# Fitting a nanobody to a DUF306 protein from Hydrogenophaga

How does a binder cover exposed hydrophobic side chains without stranding the charges beside them? That is the problem on this DUF306 domain-containing protein from Hydrogenophaga, where strands and loops set phenylalanine and methionine among arginines and glutamate. Every structure and binding outcome here comes from computation, not measurement.

Target sequence: MTRPLNLRRRHVLLALPLTAAGCAGLSAAPAPVLVGTEWRLESLGGKDLPASSQASLTFPESGRVAGNASCNRFFGTYTQTGQKLSFSQMGSTRMACIGPAAEQETRYLAALQKATGFEVDGGRLILRLSGQEPPLRFSRVR

Starting nanobody: QVQLQESGGGLVQAGGSLRLSCAASGSIDPGDPMGWYRQAPGKQREFVAISFGKDLFYAGSVKGRFTISRDNAKNTVYLQMNSLEPEDTAVYYCNVIHGSKMYWGQGTQVTVSA

The two are predicted to dock like this:
């Protein structure tokens, strides 16, 4: 009488199919939606801004960006691929502006030109910048 | 590459009207920020008006007197200037932001005599 070796091979083979299923865990997260969102700037150059600061960032339509730079409104375009993000050169309303608000506006618009990516985490937006610069941090307005 | 050509400038008496046009040659998108700046003699270039998607923005000094409009089929922006004042005398420049770049026209002279 021949011994049924086939059961032991099947048990070993059944234990091995788990290797095929183990590759499923690295699906890319869905890209965050920016369109329709509005954000208040909270941190610039690694320093917190006063609660009274009016600097903002908005995404009114796909590919369009605008906001308040402190004294002036600004507007431009953006491109997004997943969590990669970059902005065009920005136009502004160019009203008379002096002192700390003018300095903040210049620094903020310059920082936006260095954006390379973003993260959204609850009510916060983080813009990563090139050149080892501190990220821009925002809180959600809408 | 985008090239901008302004037209419609000229000499007008105070209280008069002019309509500026700016045509873009090359590809732009319908929602690209497109509008007008001006530079008076001895002054820095200043914002006048911009068409930006569904939004229109005006400098405070021209609000209520100037109207920006846009014809996307023609890649053209217009500036209707009413109730002109001598202080509106300037070279008017068209501007568009397309892709990563900002483009400027060569300008059109507007002169408002008292």
């Amino acid at each position: 009488m021949t011994r049924p070796l086939n059961l032991r091979r099947r048990h070993v083979l059944l234990a091995l199919p788990l290797t095929a299923a183990g590759c499923a865990g690295l699906s890319a997260a869905p890209a965050p939606v920016l369109v329709g969102t509005e954000w208040r700037l909270e941190s610039l150059g690694g320093k917190d801004l006063p609660a009274s600061s009016q600097a903002s960032l908005t995404f009114p339509e796909s590919g369009r960006v605008a906001g308040n730079a402190s004294c002036n409104r600004f507007f431009g375009t953006y491109t997004q691929t997943g969590q990669k993000l970059s902005f065009s050169q920005m136009g502004s309303t160019r009203m008379a502006c002096i002192g700390p608000a003018a300095e903040q506006e210049t620094r903020y618009l310059a920082a936006l030109q260095k954006a390379t990516g973003f993260e959204v985490d609850g009510g916060r937006l983080i813009l990563r910048l090139s050149g080892q610069e501190p990220p821009l941090r925002f809180s959600r307005v809408r | 590459q985008v090239q901008l050509q302004e037209s419609g400038g000229g000499l007008v008496q105070a209280g008069g009207s002019l309509r500026l046009s700016c045509a873009a040659s090359g590809s732009i998108d319908p929602g690209d920020p497109m509008g007008w700046y001006r530079q008076a003699p001895g002054k820095q270039r200043e914002f006048v008006a911009i068409s930006f998607g569904k939004d229109l923005f005006y400098a405070g000094s021209v609000k209520g007197r100037f109207t920006i409009s846009r014809d996307n089929a023609k890649n053209t922006v217009y500036l209707q200037m009413n109730s002109l004042e001598p202080e509106d005398t300037a070279v008017y420049y068209c501007n568009v932001i397309h892709g990563s770049k900002m483009y400027w026209g060569q300008g059109t002279q507007v002169t408002v005599s008292a």

Numbering runs sequentially along each chain, not by an antibody scheme. Swaps are always in the binder, and each mutant is built from and compared with the current lead, initially the starting nanobody.

## 1. F52I

Is the F52I mutant worth pursuing for binding?

Result: No, it is predicted to bind far worse. In CDR2, Phe52 rests against target Pro60, Arg64, Val65, Ala66 and Phe75. With isoleucine, no reliable pose emerges. The smaller, branched side chain probably cannot replace the broad ring in this setting.

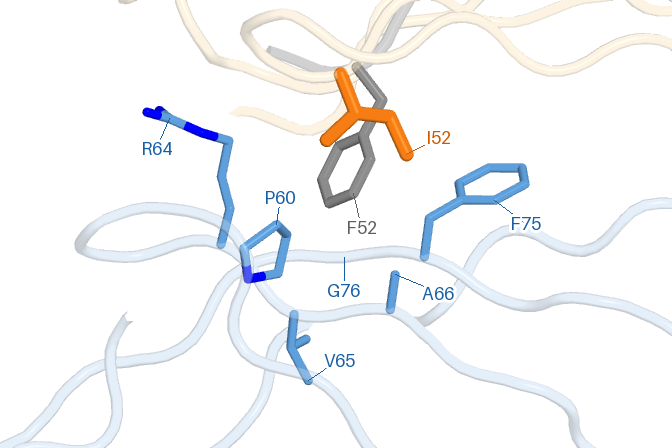
F52I beside target Pro60, Arg64, Ala66 and Phe75, with the old side chain gray, the new one orange and target residues blue. Dashes in these pictures mark polar contacts in a single prediction; some don't hold up in repeat predictions, and the text doesn't count them.

## 2. P33L and G99A

If we swap in P33L and G99A, does the binder hold the target any differently?

Result: Yes, its predicted hold is much weaker. Pro33 in CDR1 lies against target Gly76, and the backbone of Gly99 in CDR3 hydrogen-bonds to target Thr77. The mutant has no dependable placement. Proline and glycine both shape loops, so either loss could be responsible.

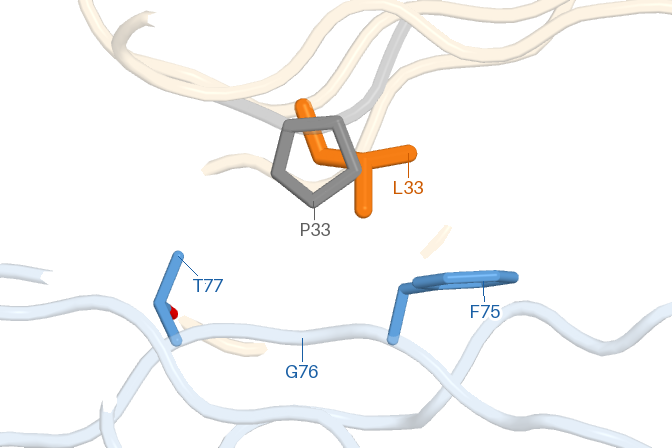
P33L near target Phe75, Gly76 and Thr77.

## 3. I50Y and M102W

Would I50Y with M102W help or hurt the interaction?

Result: Hurt, and badly, in the prediction. Ile50 in CDR2 touches target Phe75. Met102 in CDR3 lies along target Gln89 and Met90, with a backbone hydrogen bond to Gln89. The mutant cannot be placed with confidence, perhaps because one or both rings are too bulky.

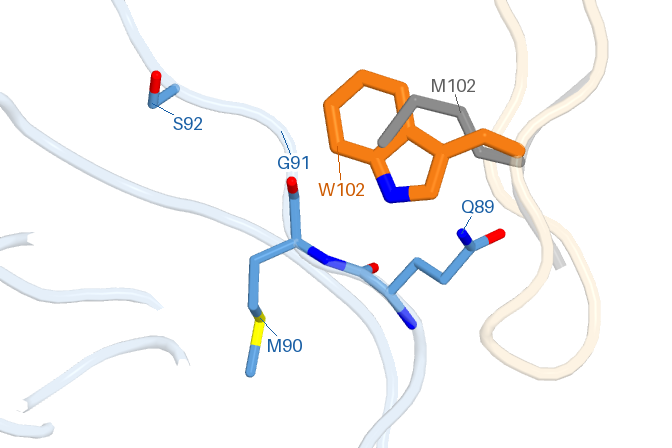
M102W, laid onto the earlier design's pose, near target Gln89, Met90, Gly91 and Ser92.

## 4. P33N

Can you say whether P33N hurts or helps binding?

Result: It hurts predicted binding greatly. Pro33 normally meets target Gly76, and asparagine leaves the pose uncertain. This single swap shows that position 33 matters, plausibly because proline combines a rigid backbone with a compact, nonpolar surface.

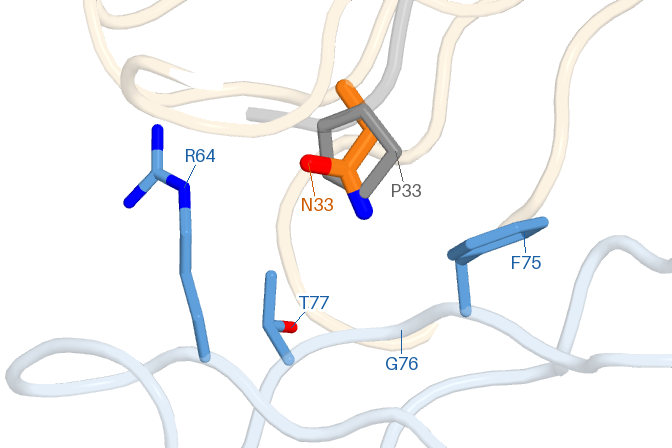
P33N near target Arg64, Phe75, Gly76 and Thr77.

## 5. G53V and M102Q

Is the mutant with G53V and M102Q worth pursuing?

Result: Yes, it is predicted to bind better. Gly53 in CDR2 only grazes target Glu61 and Arg64, whereas valine presses against both. Gln102 gives up methionine's packing, but keeps the backbone hydrogen bond to target Gln89 and adds a hydrogen bond to the backbone of target Met90.

Elsewhere, binder Asp29 gains a salt bridge with target Arg64, and framework Phe47 leaves target Phe75. Either swap could supply the benefit, and both carry forward in the current lead.

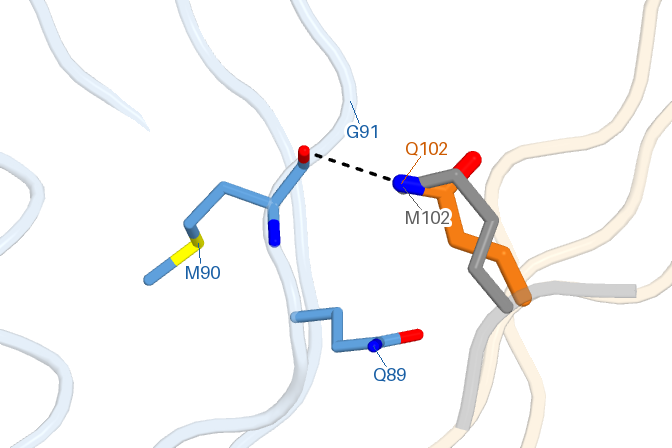
M102Q beside target Gln89, Met90 and Gly91.

## 6. F52I and Q102E

If we swap in F52I and Q102E, does the hold change?

Result: Yes, the modelled hold is far stronger. Where Phe52 spans target Pro60, Arg64, Ala66 and Phe75, Ile52 keeps only Phe75. Glu102 loses glutamine's hydrogen bonds and has no consistent partner here.

The pose shifts. Binder Phe47 reaches target Met95, and Val53 trades target Arg64 for Pro60. Binder Pro33 leaves target Gly76, and Ile97 leaves target Met90. Local contacts alone do not explain the gain. F52I fares poorly in the starting nanobody, so its effect apparently depends on the surrounding residues and pose. This mutant becomes the current lead.

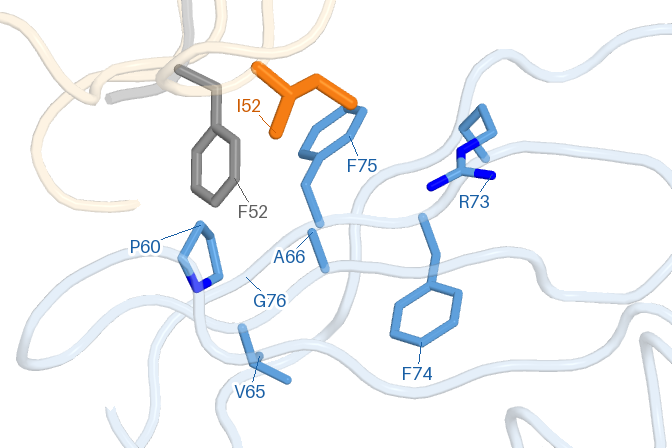
F52I near target Pro60, Ala66, Arg73 and Phe75.

## 7. P33H and I52F

Would P33H with I52F help or hurt?

Result: Hurt, by a large computed margin. Pro33 now sits against target Phe75, which histidine hardly reaches. Phe52 keeps Phe75 and adds target Arg64 and Ala66, and binder Ile50, Val53 and Phe57 also gain contacts. However, binder Gly31 loses its backbone hydrogen bond to target Arg64. The added packing may not compensate for a disturbed CDR1.

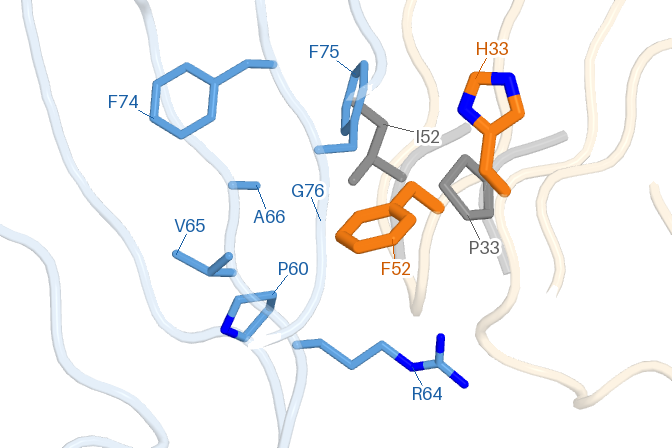
I52F and P33H near target Pro60, Arg64, Ala66 and Phe75.

## 8. G31F and D32N

Can you say whether G31F with D32N hurts or helps?

Result: The pair sharply hurts predicted binding. In the current lead, both CDR1 residues engage target Arg64, Gly31 through a backbone hydrogen bond and Asp32 through a salt bridge. The mutant yields no trustworthy pose. Asparagine removes the complementary charge and phenylalanine may distort the loop, but their effects cannot be separated.

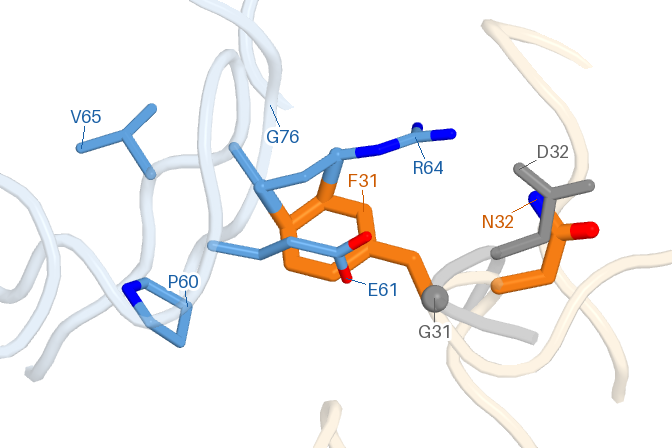
G31F and D32N near target Pro60, Glu61 and Arg64.

## 9. P33A and F57L

Is the mutant with P33A and F57L worth pursuing?

Result: No, it is expected to bind far worse. Pro33 contacts target Phe75, while Phe57 in CDR2 lies against target Arg73. The mutant's position is unresolved. Alanine lacks proline's rigidity, and leucine lacks the aromatic face that suits an arginine, so either could contribute.

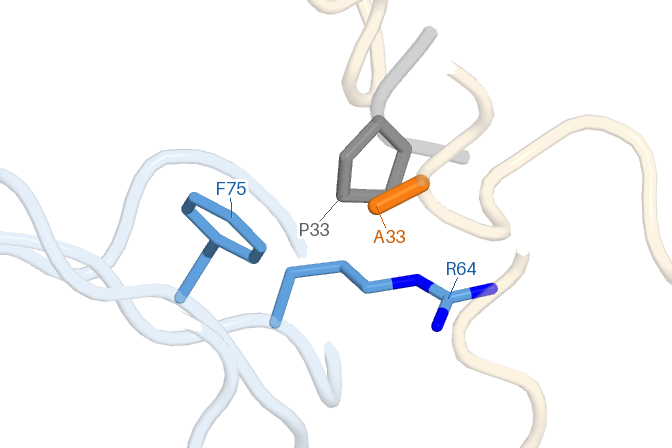
P33A near target Arg64 and Phe75.

## 10. G31V

If we swap in G31V, does the binder hold on any differently?

Result: Yes, it loses much of its predicted hold. Valine nestles against target Glu61 and Arg64, but glycine's backbone hydrogen bond to Arg64 disappears, and binder Val53 loses target Glu61. Glycine probably permits a close backbone approach that is worth more than the added packing.

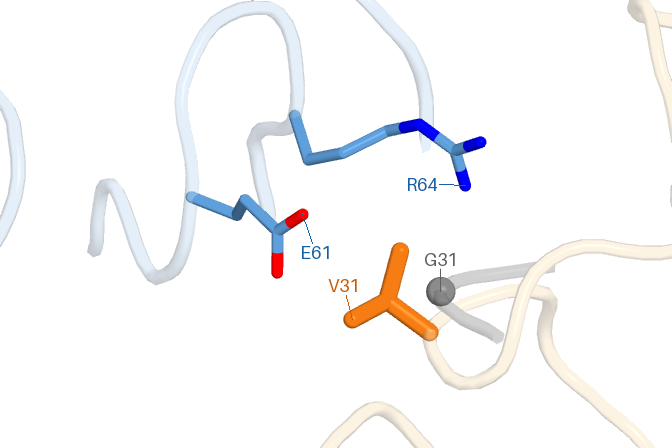
G31V beside target Glu61 and Arg64.

## 11. I97F

Would I97F help or hurt the interaction?

Result: Help, according to the prediction. Ile97 in CDR3 only brushes target Phe75, while phenylalanine reaches Phe75, Met90 and Gly91. The ring appears to fill spare room between strand and loop, with aromatic and sulfur-containing neighbors that suit it. This single swap earns the credit and joins the current lead.

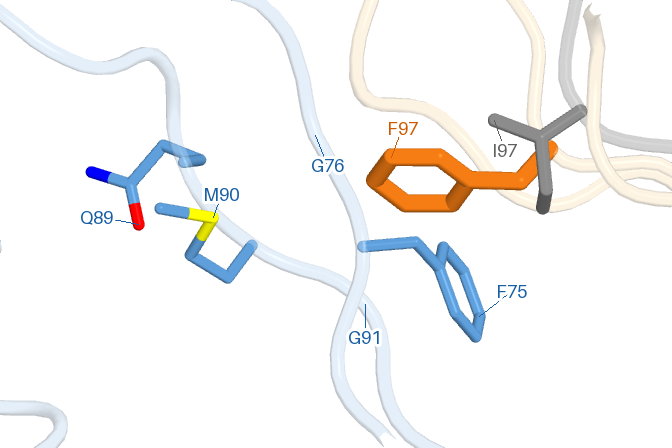
I97F among target Phe75, Met90 and Gly91.

## 12. G31S and P33L

Can you say whether G31S with P33L hurts or helps?

Result: It hurts modelled binding severely. Gly31 supplies the backbone hydrogen bond to target Arg64, and Pro33 touches target Phe75. No convincing pose remains with both replaced. Serine is small, but this pair removes both glycine's freedom and proline's constraint, which may reshape CDR1.

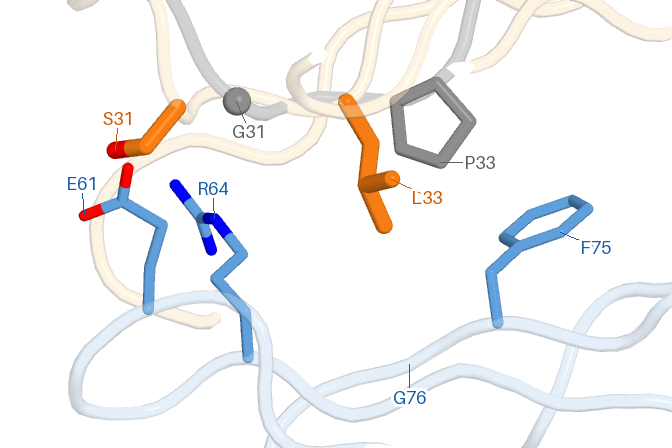
P33L and G31S near target Glu61, Arg64, Phe75 and Gly76.

## 13. P33M and E102Q

Is the mutant with P33M and E102Q worth pursuing?

Result: No, it is predicted to bind worse. Met33 preserves proline's contact with target Phe75. In the current lead, Glu102 now forms a salt bridge with target Arg94, whereas neutral glutamine merely skims target Phe75, Gly91 and Ser92. The lost charge pair is a plausible cause, although losing proline may also matter.

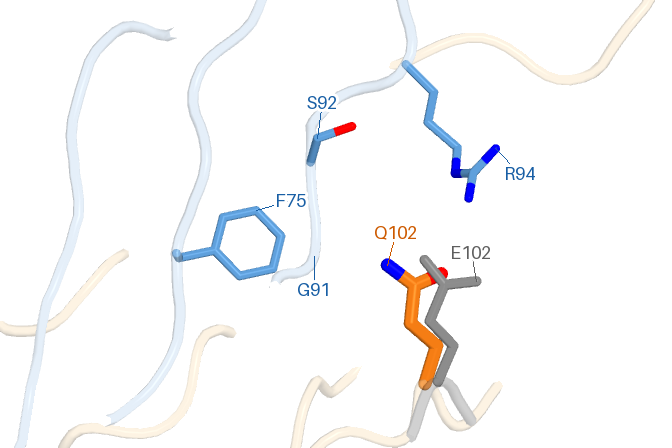
E102Q near target Phe75, Gly91, Ser92 and Arg94.

## 14. I52F and F57D

If we swap in I52F and F57D, does the hold change?

Result: Yes, the computed hold is far weaker. Phe52 extends beyond target Phe75 to Pro60, Arg64 and Ala66. Asp57 replaces the ring's packing against target Arg73 with a salt bridge, while binder Phe97 loses target Met90. An exposed charge pair may be a poor trade for aromatic packing, or the larger residue at 52 may unsettle the fit.

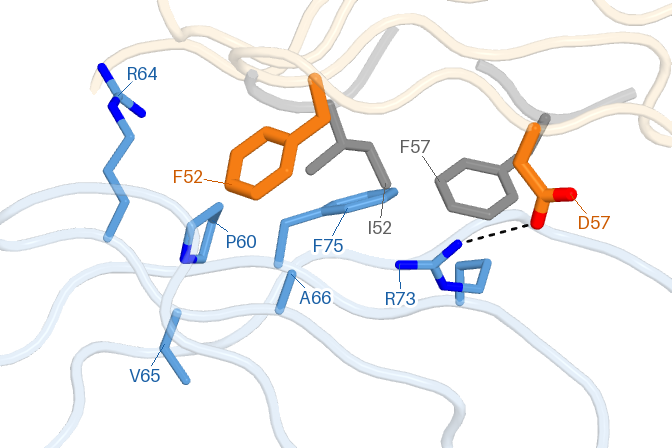
I52F and F57D near target Arg64, Ala66, Arg73 and Phe75.

## 15. I50L and S100Y

Would I50L with S100Y help or hurt?

Result: Hurt, with a large predicted loss. Ile50 touches target Phe75 and Thr93, but leucine keeps only Phe75. In CDR3, Ser100 scarcely meets target Ser88 and Gln89, while tyrosine rests on Ser88 and hydrogen-bonds to target Thr77. Binder Ile52 gains target Ala66, but Phe97 loses target Met90. The gains at the edge may come at the expense of central packing, though neither swap is isolated.

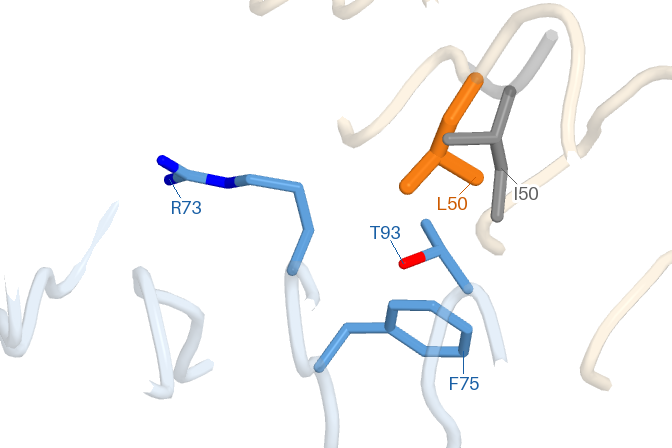
I50L near target Arg73, Phe75 and Thr93.

## What this target wants from a binder

The best design is mutant 11, which differs from the start by F52I, G53V, I97F and M102E. It is predicted to bind far better than the starting nanobody, with a confidently modelled interface.

Final sequence: QVQLQESGGGLVQAGGSLRLSCAASGSIDPGDPMGWYRQAPGKQREFVAISIVKDLFYAGSVKGRFTISRDNAKNTVYLQMNSLEPEDTAVYYCNVFHGSKEYWGQGTQVTVSA

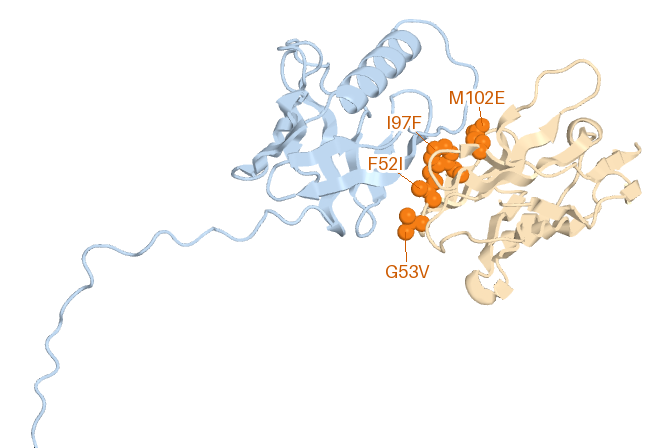
The final complex, with the target pale blue, the binder pale orange and side chains that differ from the start as orange spheres.

The predictions favor a hydrophobic cluster around target Phe75, made from binder Pro33, Ile50, Ile52 and Phe97. The ring at 97, which also reaches target Met90 and Gly91, is the clearest single gain. Isoleucine at 52 is favored only in the later setting, alongside Val53 and Glu102.

Around that center, the favored design meets each target arginine differently. Arg64 takes a backbone hydrogen bond from binder Gly31 and a salt bridge from Asp32, Arg73 takes the aromatic ring of binder Phe57, and Arg94 takes the negative charge of binder Glu102. Nonpolar Val53 covers target Pro60, Glu61 and Arg64. In the framework, Tyr37 hydrogen-bonds to the backbone of target Ser92, and Phe47 covers target Thr93 and Met95.

The predictions argue most directly against replacing Gly31 or Pro33. They also discourage changing Ile50 or Phe57, or neutralizing Asp32 or Glu102, although that evidence comes from paired swaps. Above all, they disfavor extra contacts gained at the cost of the CDR1 hydrogen bond or the packing of Phe97 against target Met90.